The binder covers a patch of a Rid family hydrolase from Pseudomonadota where a beta strand runs beside a helix, with loops at the margins. The target shown may be one domain of the protein.

Target sequence: MESDDISLQTECVLNKIKGILESSGYAIDDVIQSRLYLTEIEEWQQVARIHGHYFRDSRPAFTLLHVLPFPEKKMKVAIDIVAKKRQVAINE

Starting minibinder, 85 residues: MKLKLLSITVERISDDDVDGVIIVLTASPKDSGKPSLAISATLEPDDEDGKWKIVNYYAGRSDDVSDEDVEEMVEMIVDMVEVFL

Predicted starting complex, target first:
């Protein structure tokens, strides 16, 4: 299901990120920062809606950037994240 | 003049439900990588209709950026918050 559709690409990237987080002992709720790189800035609303759904509970700080084309010509979106385990008073 | 969004950063101010956000936006003329407009805005939800409203903003801009250009980007800030949240 590869596609030129930025919405599908965004879902694909976020699902991949979710899988990587889980394999490393993190959850999407541990994400504190997200950066979105878009080659077609006018499509930001489609990307933002999907991103907001995935992160609706963690609500990380985010930055959206308009970038030059990636080496992969059909690629429209890239996302990176930072995750951190919260320190809590466990013996309370 | 047509400005293109270069970047938007959104950060929430509070850990409660939805209290407020700070947004920094930069924009440039087409085919330029150097920003000619930067806006820092603070938004809070409007209790009456649930939409976000700008409480305060500051804009830094090049001489050729008009007030209308700024207003257009300010409207985009509100749209962006509604979509990302």
């Amino acid at each position: 299901m590869e596609s030129d559709d930025i919405s599908l690409q965004t879902e694909c990237v976020l699902n991949k990120i979710k899988g990587i987080l889980e394999s490393s002992g993190y959850a999407i709720d541990d994400v504190i920062q997200s950066r979105l790189y878009l080659t077609e800035i006018e499509e930001w609303q489609q990307v933002a809606r999907i991103h907001g759904h995935y992160f609706r509970d963690s609500r990380p700080a985010f930055t959206l950037l308009h970038v030059l084309p990636f080496p992969e010509k059909k690629m429209k979106v890239a996302i990176d994240i930072v995750a951190k385990k919260r320190q809590v008073a466990i013996n309370e | 003049m047509k400005l293109k969004l270069l970047s938007i950063t959104v950060e929430r101010i509070s850990d409660d439900d939805v209290d407020g956000v700070i947004i920094v936006l930069t924009a440039s003329p087409k085919d330029s990588g150097k920003p000619s407009l930067a806006i820092s805005a603070t938004l809070e939800p409007d209790d009456e209709d649930g939409k976000w409203k700008i409480v305060n903003y500051y804009a830094g801009r090049s001489d050729d950026v008009s007030d209308e250009d700024v207003e257009e980007m300010v409207e985009m800030i509100v749209d962006m918050v509604e979509v990302f949240l």

Every structure and binding outcome here is computed, not measured. Substitutions are always in the binder, and each design is built from and compared with the best so far, called the working design.

## Design 1: E11D

E11D shortens an acidic side chain in the binder's first strand. The starting binder has no reliably modelled position on the target, so E11 has no known partners. In our computational screen, E11D is predicted to leave binding about unchanged. Placement remains uncertain, and the starting sequence stays.

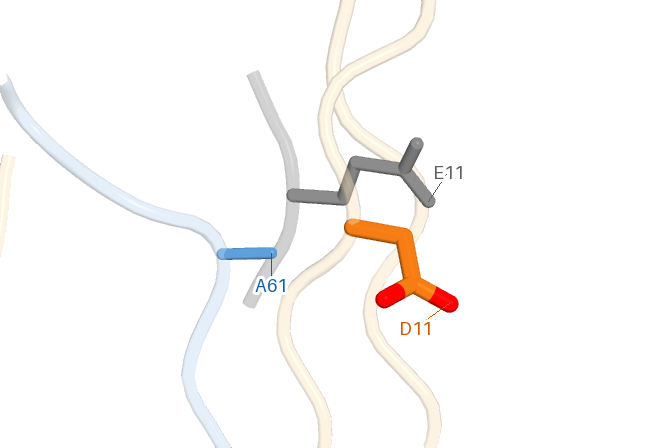
E11D near target A61, with the old side chain in gray, the new in orange and target residues in blue. These views use one predicted model apiece and draw its polar contacts as dashes; the description keeps to bonds found in a majority of the models.

## Design 2: I8A

I8A trims another first-strand residue whose partners are unknown. After this substitution, the binder is predicted to bind far more tightly. It now settles in place, with A8 hydrogen-bonding to target L64, backbone to backbone. Bulky isoleucine may have kept the two strands from pairing. This becomes the working design.

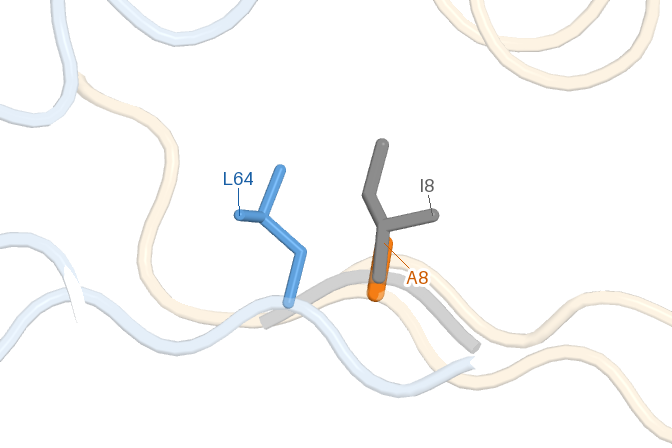
I8A beside target L64.

## Design 3: L5I, T9F, M80Y

In the first strand, L5 touches target I41 and L64, and T9 touches target T63. M80, in the binder's helix, meets target W44, F62 and L64. The way I see the prediction, L5I, T9F and M80Y together are a large loss for binding. The binder no longer docks reliably, perhaps because the new rings crowd the interface. None is kept.

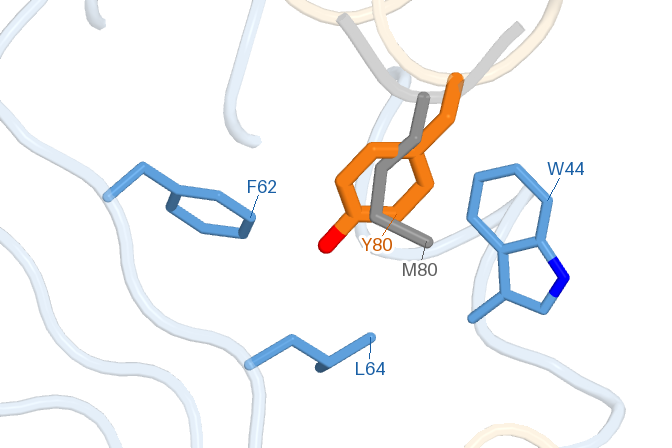
M80Y with target W44, F62 and L64.

## Design 4: L5I, R12W, M80I

L5I returns with M80I and R12W, which replaces a strand residue hydrogen-bonded to the backbone of target R59. Relative to the working design, the trio is predicted to favor complex formation.

W12 retains that bond and also lies against R59, plausibly a better neighbor for it than another positive charge. I5 and I80 let go of target L64, which binder F84 now reaches, while binder D79 and V83 gain contact with target W44. No single substitution can take the credit, and all three carry forward.

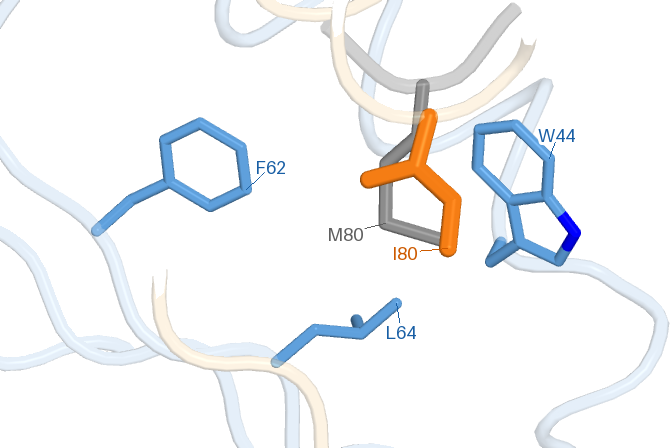
M80I with target W44, F62 and L64.

## Design 5: A8G, I80F, F84I

Here A8G, I80F and F84I are examined. A8 pairs with target L64, I80 touches target W44 and F62, and the helix residue F84 nestles among target L36, W44, A48, H51, F62 and L64. Predicted binding is greatly diminished.

G8 still pairs and F80 adds L64, but I84 reaches only F62. An underfilled pocket is a likely cause, and glycine may also loosen the strand. The working design stands.

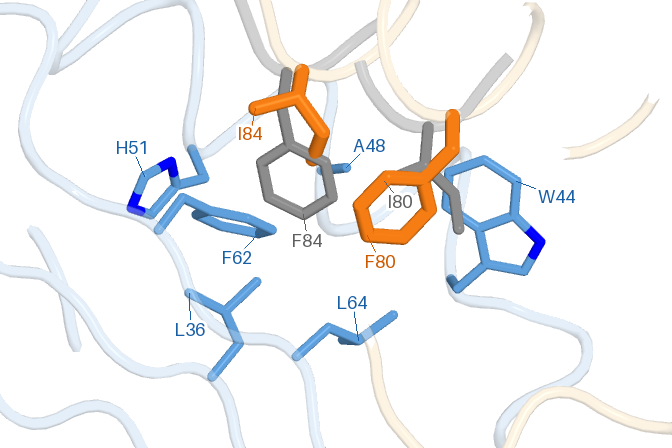
F84I and I80F with target L36, W44, A48, H51, F62 and L64.

## Design 6: V10I, I80M, L85S

This design combines V10I, I80M and L85S. Strand residue V10 pairs with target F62 and rests against it, as do the side chains of I80 and the terminal L85. Our screen predicts much weaker binding. I10 keeps its contacts, but M80 leaves F62 and S85 only grazes target R59. Thinner nonpolar cover over F62 may contribute, and the set is dropped.

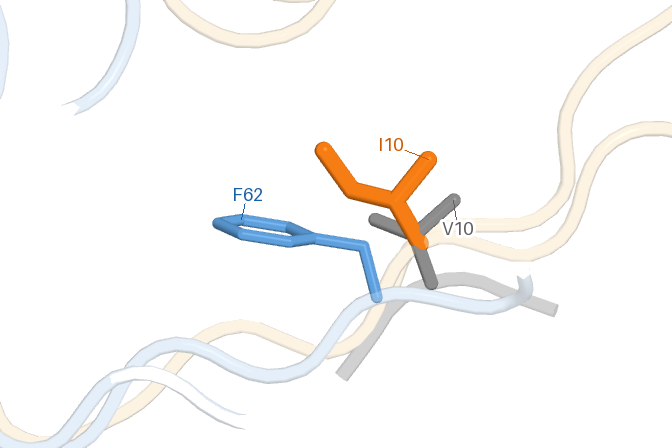
V10I beside target F62.

## Design 7: D79E, V83L

D79E and V83L lengthen two helix side chains. D79 touches target W44, and V83 touches target W44, A48 and R49. After these substitutions, the binder is predicted to bind more tightly.

E79 stays on W44, while L83 extends to target Q45 as well. Binder I5 also gains W44, and L85 forms a backbone hydrogen bond to target R59. Longer side chains probably fit the target's helix more closely. Both join the working design.

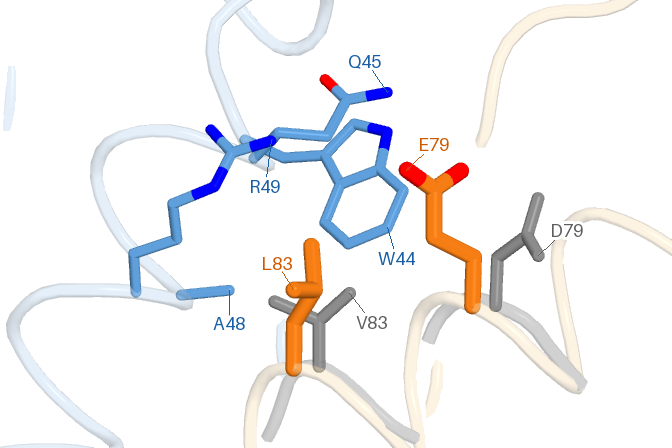
V83L and D79E with target W44, Q45, A48 and R49.

## Design 8: K30V, E71Q, F84Q

K30V in a loop and E71Q in the helix alter residues with no lasting target contact, while F84Q replaces the ring in the pocket. As I read the prediction, this is a large loss for binding. Q84 hydrogen-bonds to target H51 and the A48 backbone and touches F62, but abandons L36, W44 and L64. The new bonds apparently cannot repay the lost packing. All three are discarded.

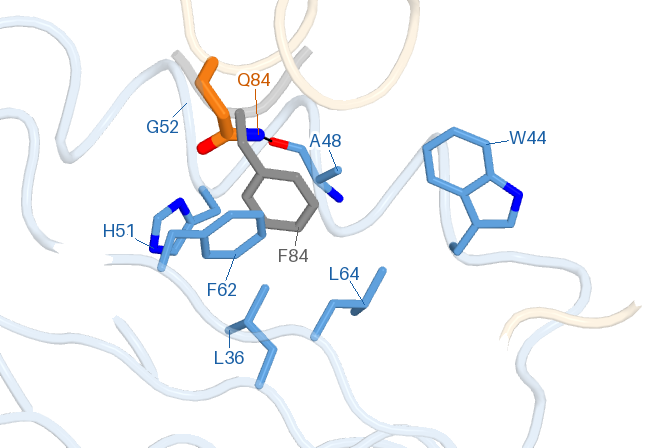
F84Q with target L36, W44, A48, H51, F62 and L64.

## Design 9: F84Q

F84Q now stands alone, removing the same pocket-filling ring. Relative to the working design, it is predicted to disfavor complex formation, plainly but less than in the previous combination. Q84 makes the same polar contacts, while binder K4 loses its salt bridge to target E42. This isolated change suggests that the largely nonpolar pocket prefers a ring to an amide. F84 stays.

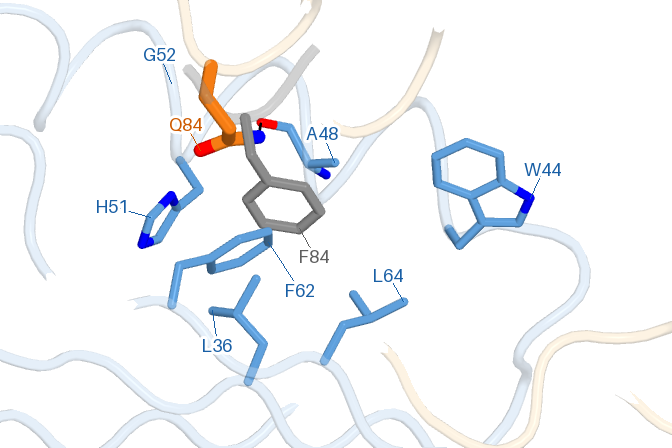
F84Q alone, among target L36, W44, A48, H51, F62 and L64.

## Design 10: D16G, F84Q

Here F84Q is examined with D16G, at a loop position that makes no consistent target contact. Predicted binding is sharply diminished. Q84 sits as before, and binder I80 slips off target F62. G16 has no steady partner either, so any role it plays is probably indirect. Neither is kept.

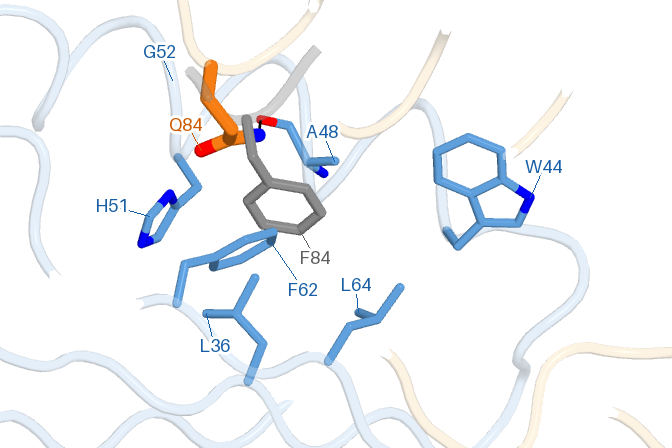
F84Q with target residues including W44, H51 and F62.

## Design 11: I5Y, V10F, L83Q

I5Y and V10F put rings into the strand, where I5 touches target I41 and W44 and V10 touches target F62. L83Q makes the contact with the target's helix polar. In our screen, they are predicted to weaken binding severely. No dependable docking remains, so crowding and lost nonpolar contact are only possible explanations. The working design is unchanged.

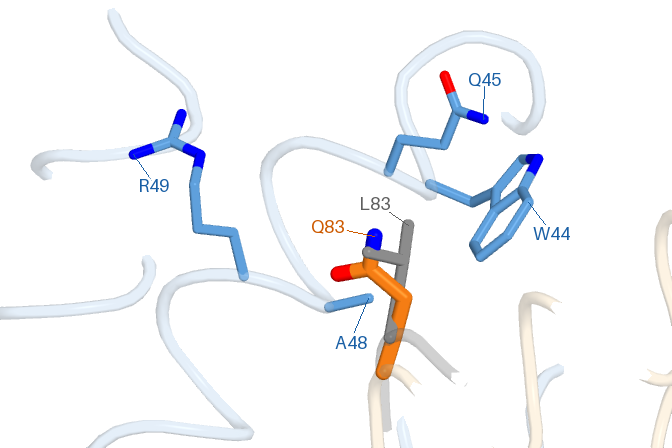
L83Q with target W44, Q45, A48 and R49.

## Design 12: K34S, F84Q

K34S alters a loop residue without a steady target partner, and F84Q again replaces the pocket ring. After both, the binder is expected to bind far more loosely. Q84 repeats its hydrogen bonds, and binder I80 loses target F62. S34 gains no contact that would explain a drop beyond that of F84Q alone. The pair is set aside.

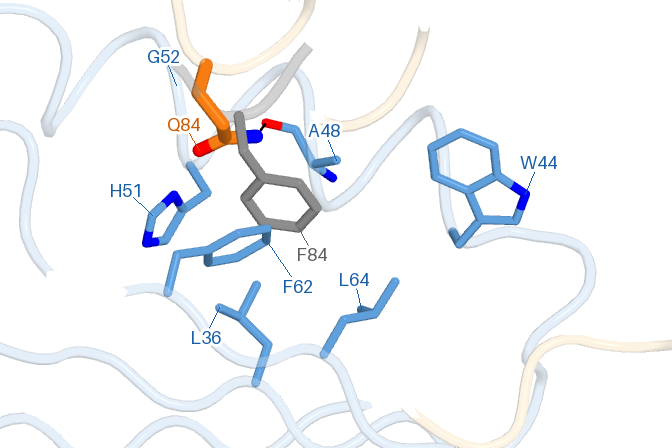
F84Q with target residues including A48, H51 and L64.

## Design 13: L6P, M76L, I80L

L6P changes a strand residue that pairs with the backbone of target H66. M76L and I80L change helix residues resting on target W44, with I80 also on F62. I see the predicted result as a large loss for binding. All three positions keep their partners, so the contacts explain little, although proline lacks a backbone NH and may strain the strand. None carries forward.

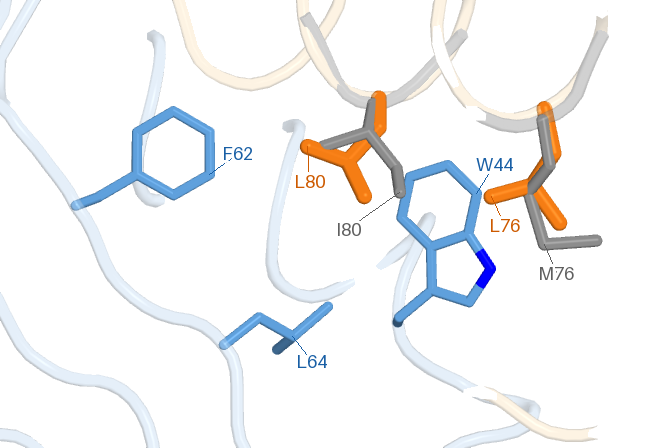
I80L and M76L with target W44, F62 and L64.

## Design 14: V10I, M76V

V10I enlarges the side chain on target F62, and M76V shortens one on target W44. Relative to the working design, the pair is predicted to strongly disfavor complex formation. I10 holds its contacts, but V76 scarcely reaches W44, and the binder's K4 salt bridge and T9 hydrogen bond to target T63 disappear. Valine may be too short, though V10I could share the blame. Both are dropped.

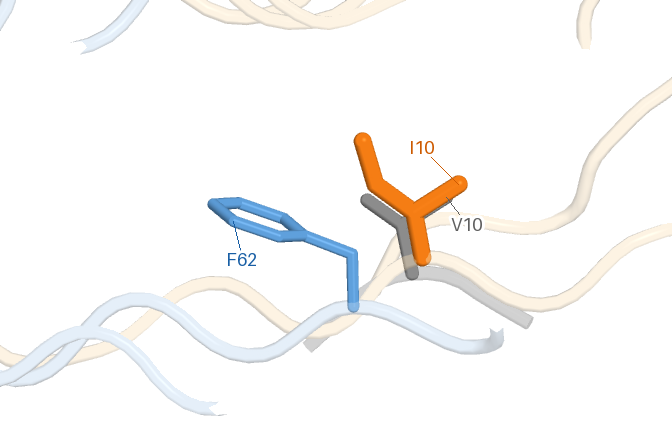
V10I against target F62.

## Design 15: I5Q, E79D

Here I5Q and E79D are examined. Both original residues touch target W44, and I5 also meets target I41. Predicted binding is much diminished. D79 still reaches W44, but Q5 leaves both partners and only brushes target H66, while the K4 salt bridge breaks. A polar side chain probably anchors this end of the strand poorly. The working design stands.

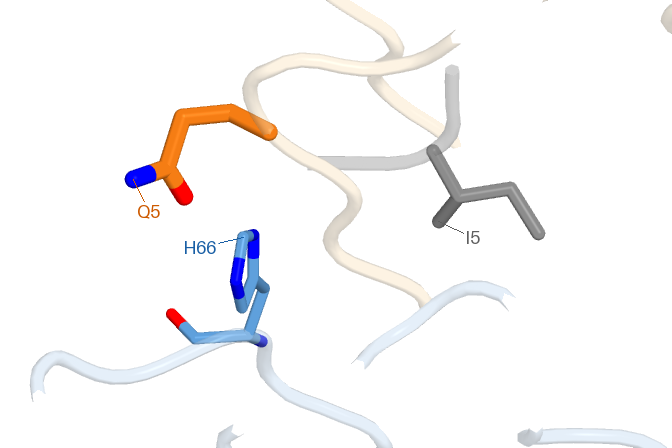
I5Q near target H66, with the old binder overlaid on the new pose.

## Design 16: A8S, W12F, F84M

A8S, W12F and F84M alter the residues facing target L64, target R59 and the pocket, respectively. Our screen predicts far weaker binding. S8 still pairs, but F12 lacks tryptophan's ring NH and loses the hydrogen bond to R59. M84 gains a backbone hydrogen bond with target H51 yet misses W44 and L64. Either loss could matter, and nothing is kept.

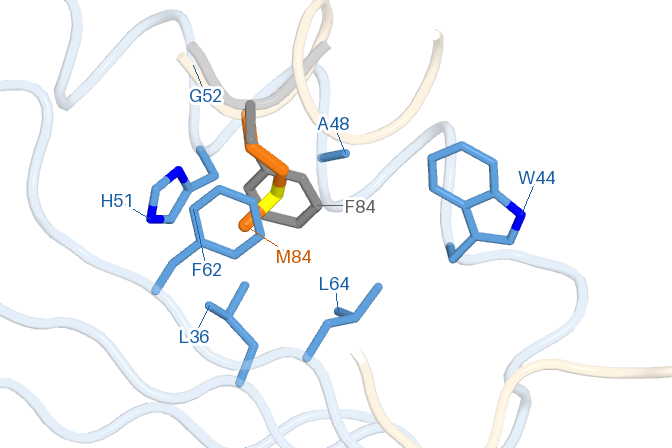
F84M with target L36, W44, A48, H51, F62 and L64.

## Design 17: I80M, F84Q

I80M and F84Q change neighboring helix residues that both touch target W44 and F62. After these substitutions, the binder is predicted to bind much more loosely. M80 retains both partners and Q84 makes its usual polar contacts, but binder W12 and L85 lose their hydrogen bonds to target R59. Methionine apparently cannot make up for the missing ring. Both are discarded.

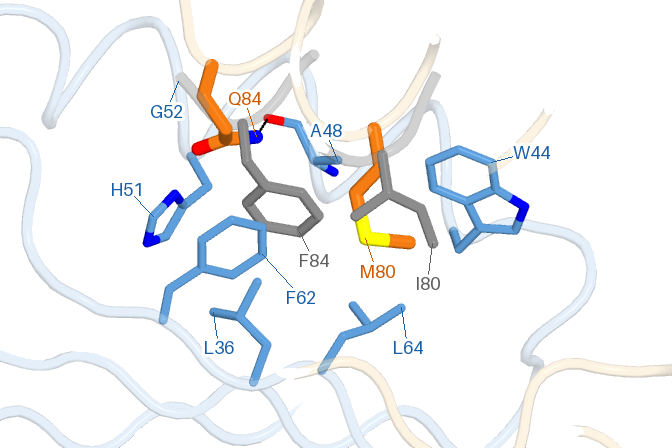
F84Q and I80M with target residues including W44, F62 and L64.

## Design 18: P45Y, I80M, F84Q

The same two helix substitutions come with P45Y, at a third-strand position without sustained target contact. To my eye, the prediction shows a large loss for binding. Y45 finds no steady partner, Q84 again leaves the pocket seemingly underfilled, and the K4 salt bridge is lost. The working design stays.

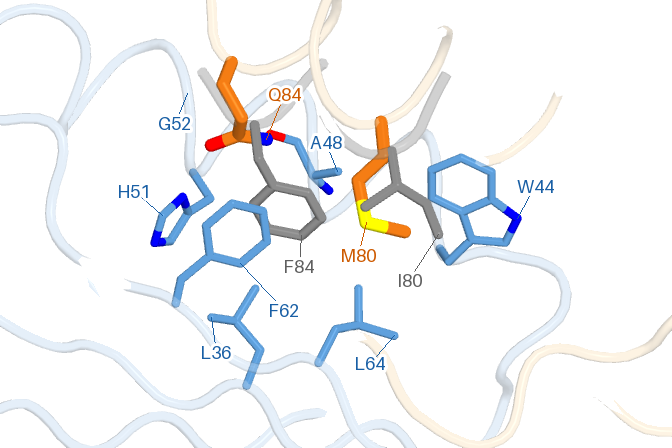
F84Q and I80M with target residues including L36, A48 and H51.

## What this target wants

Design 7 is the best overall, carrying L5I, I8A, R12W, D79E, M80I and V83L. It has a confidently modelled interface and is predicted to bind far better than the start.

Final sequence: MKLKILSATVEWISDDDVDGVIIVLTASPKDSGKPSLAISATLEPDDEDGKWKIVNYYAGRSDDVSDEDVEEMVEMIVEIVELFL

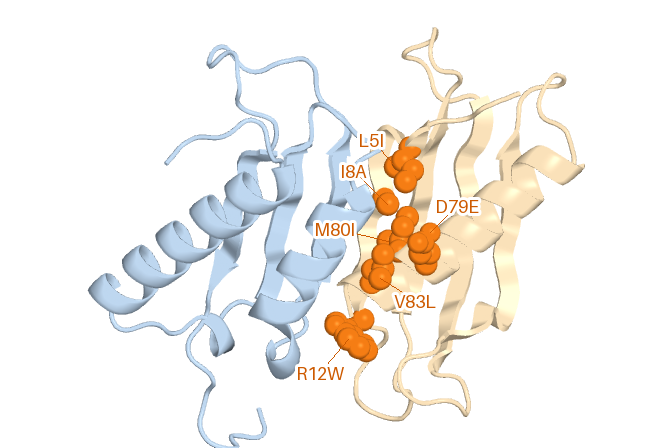
The final complex, with the target in pale blue, the binder in pale orange and side chains that differ from the start as orange spheres.

The predictions favor a binder strand whose positions 6, 8 and 10 pair with the backbone of target H66, L64 and F62, with a small alanine at 8. Around these, K4 forms a salt bridge to target E42, nonpolar I5 covers target I41 and W44, T9 hydrogen-bonds to target T63, and W12 offers target R59 both a ring and a hydrogen bond.

On the binder's helix, they favor M76, E79, I80 and L83 gathered around target W44, with L85 just beyond, against target R59 and F62. F84 fills the pocket between the target's helix and strands, and glutamine there lowers predicted binding even on its own.

The predictions argue against bulk at position 8 and against trading the ring at 84 for hydrogen bonds. More tentatively, since these come only in combinations, they discourage proline in the pairing strand, rings at 5, 9, 10 or 80, a short side chain at 76, and polar residues at 5, 83 or 85.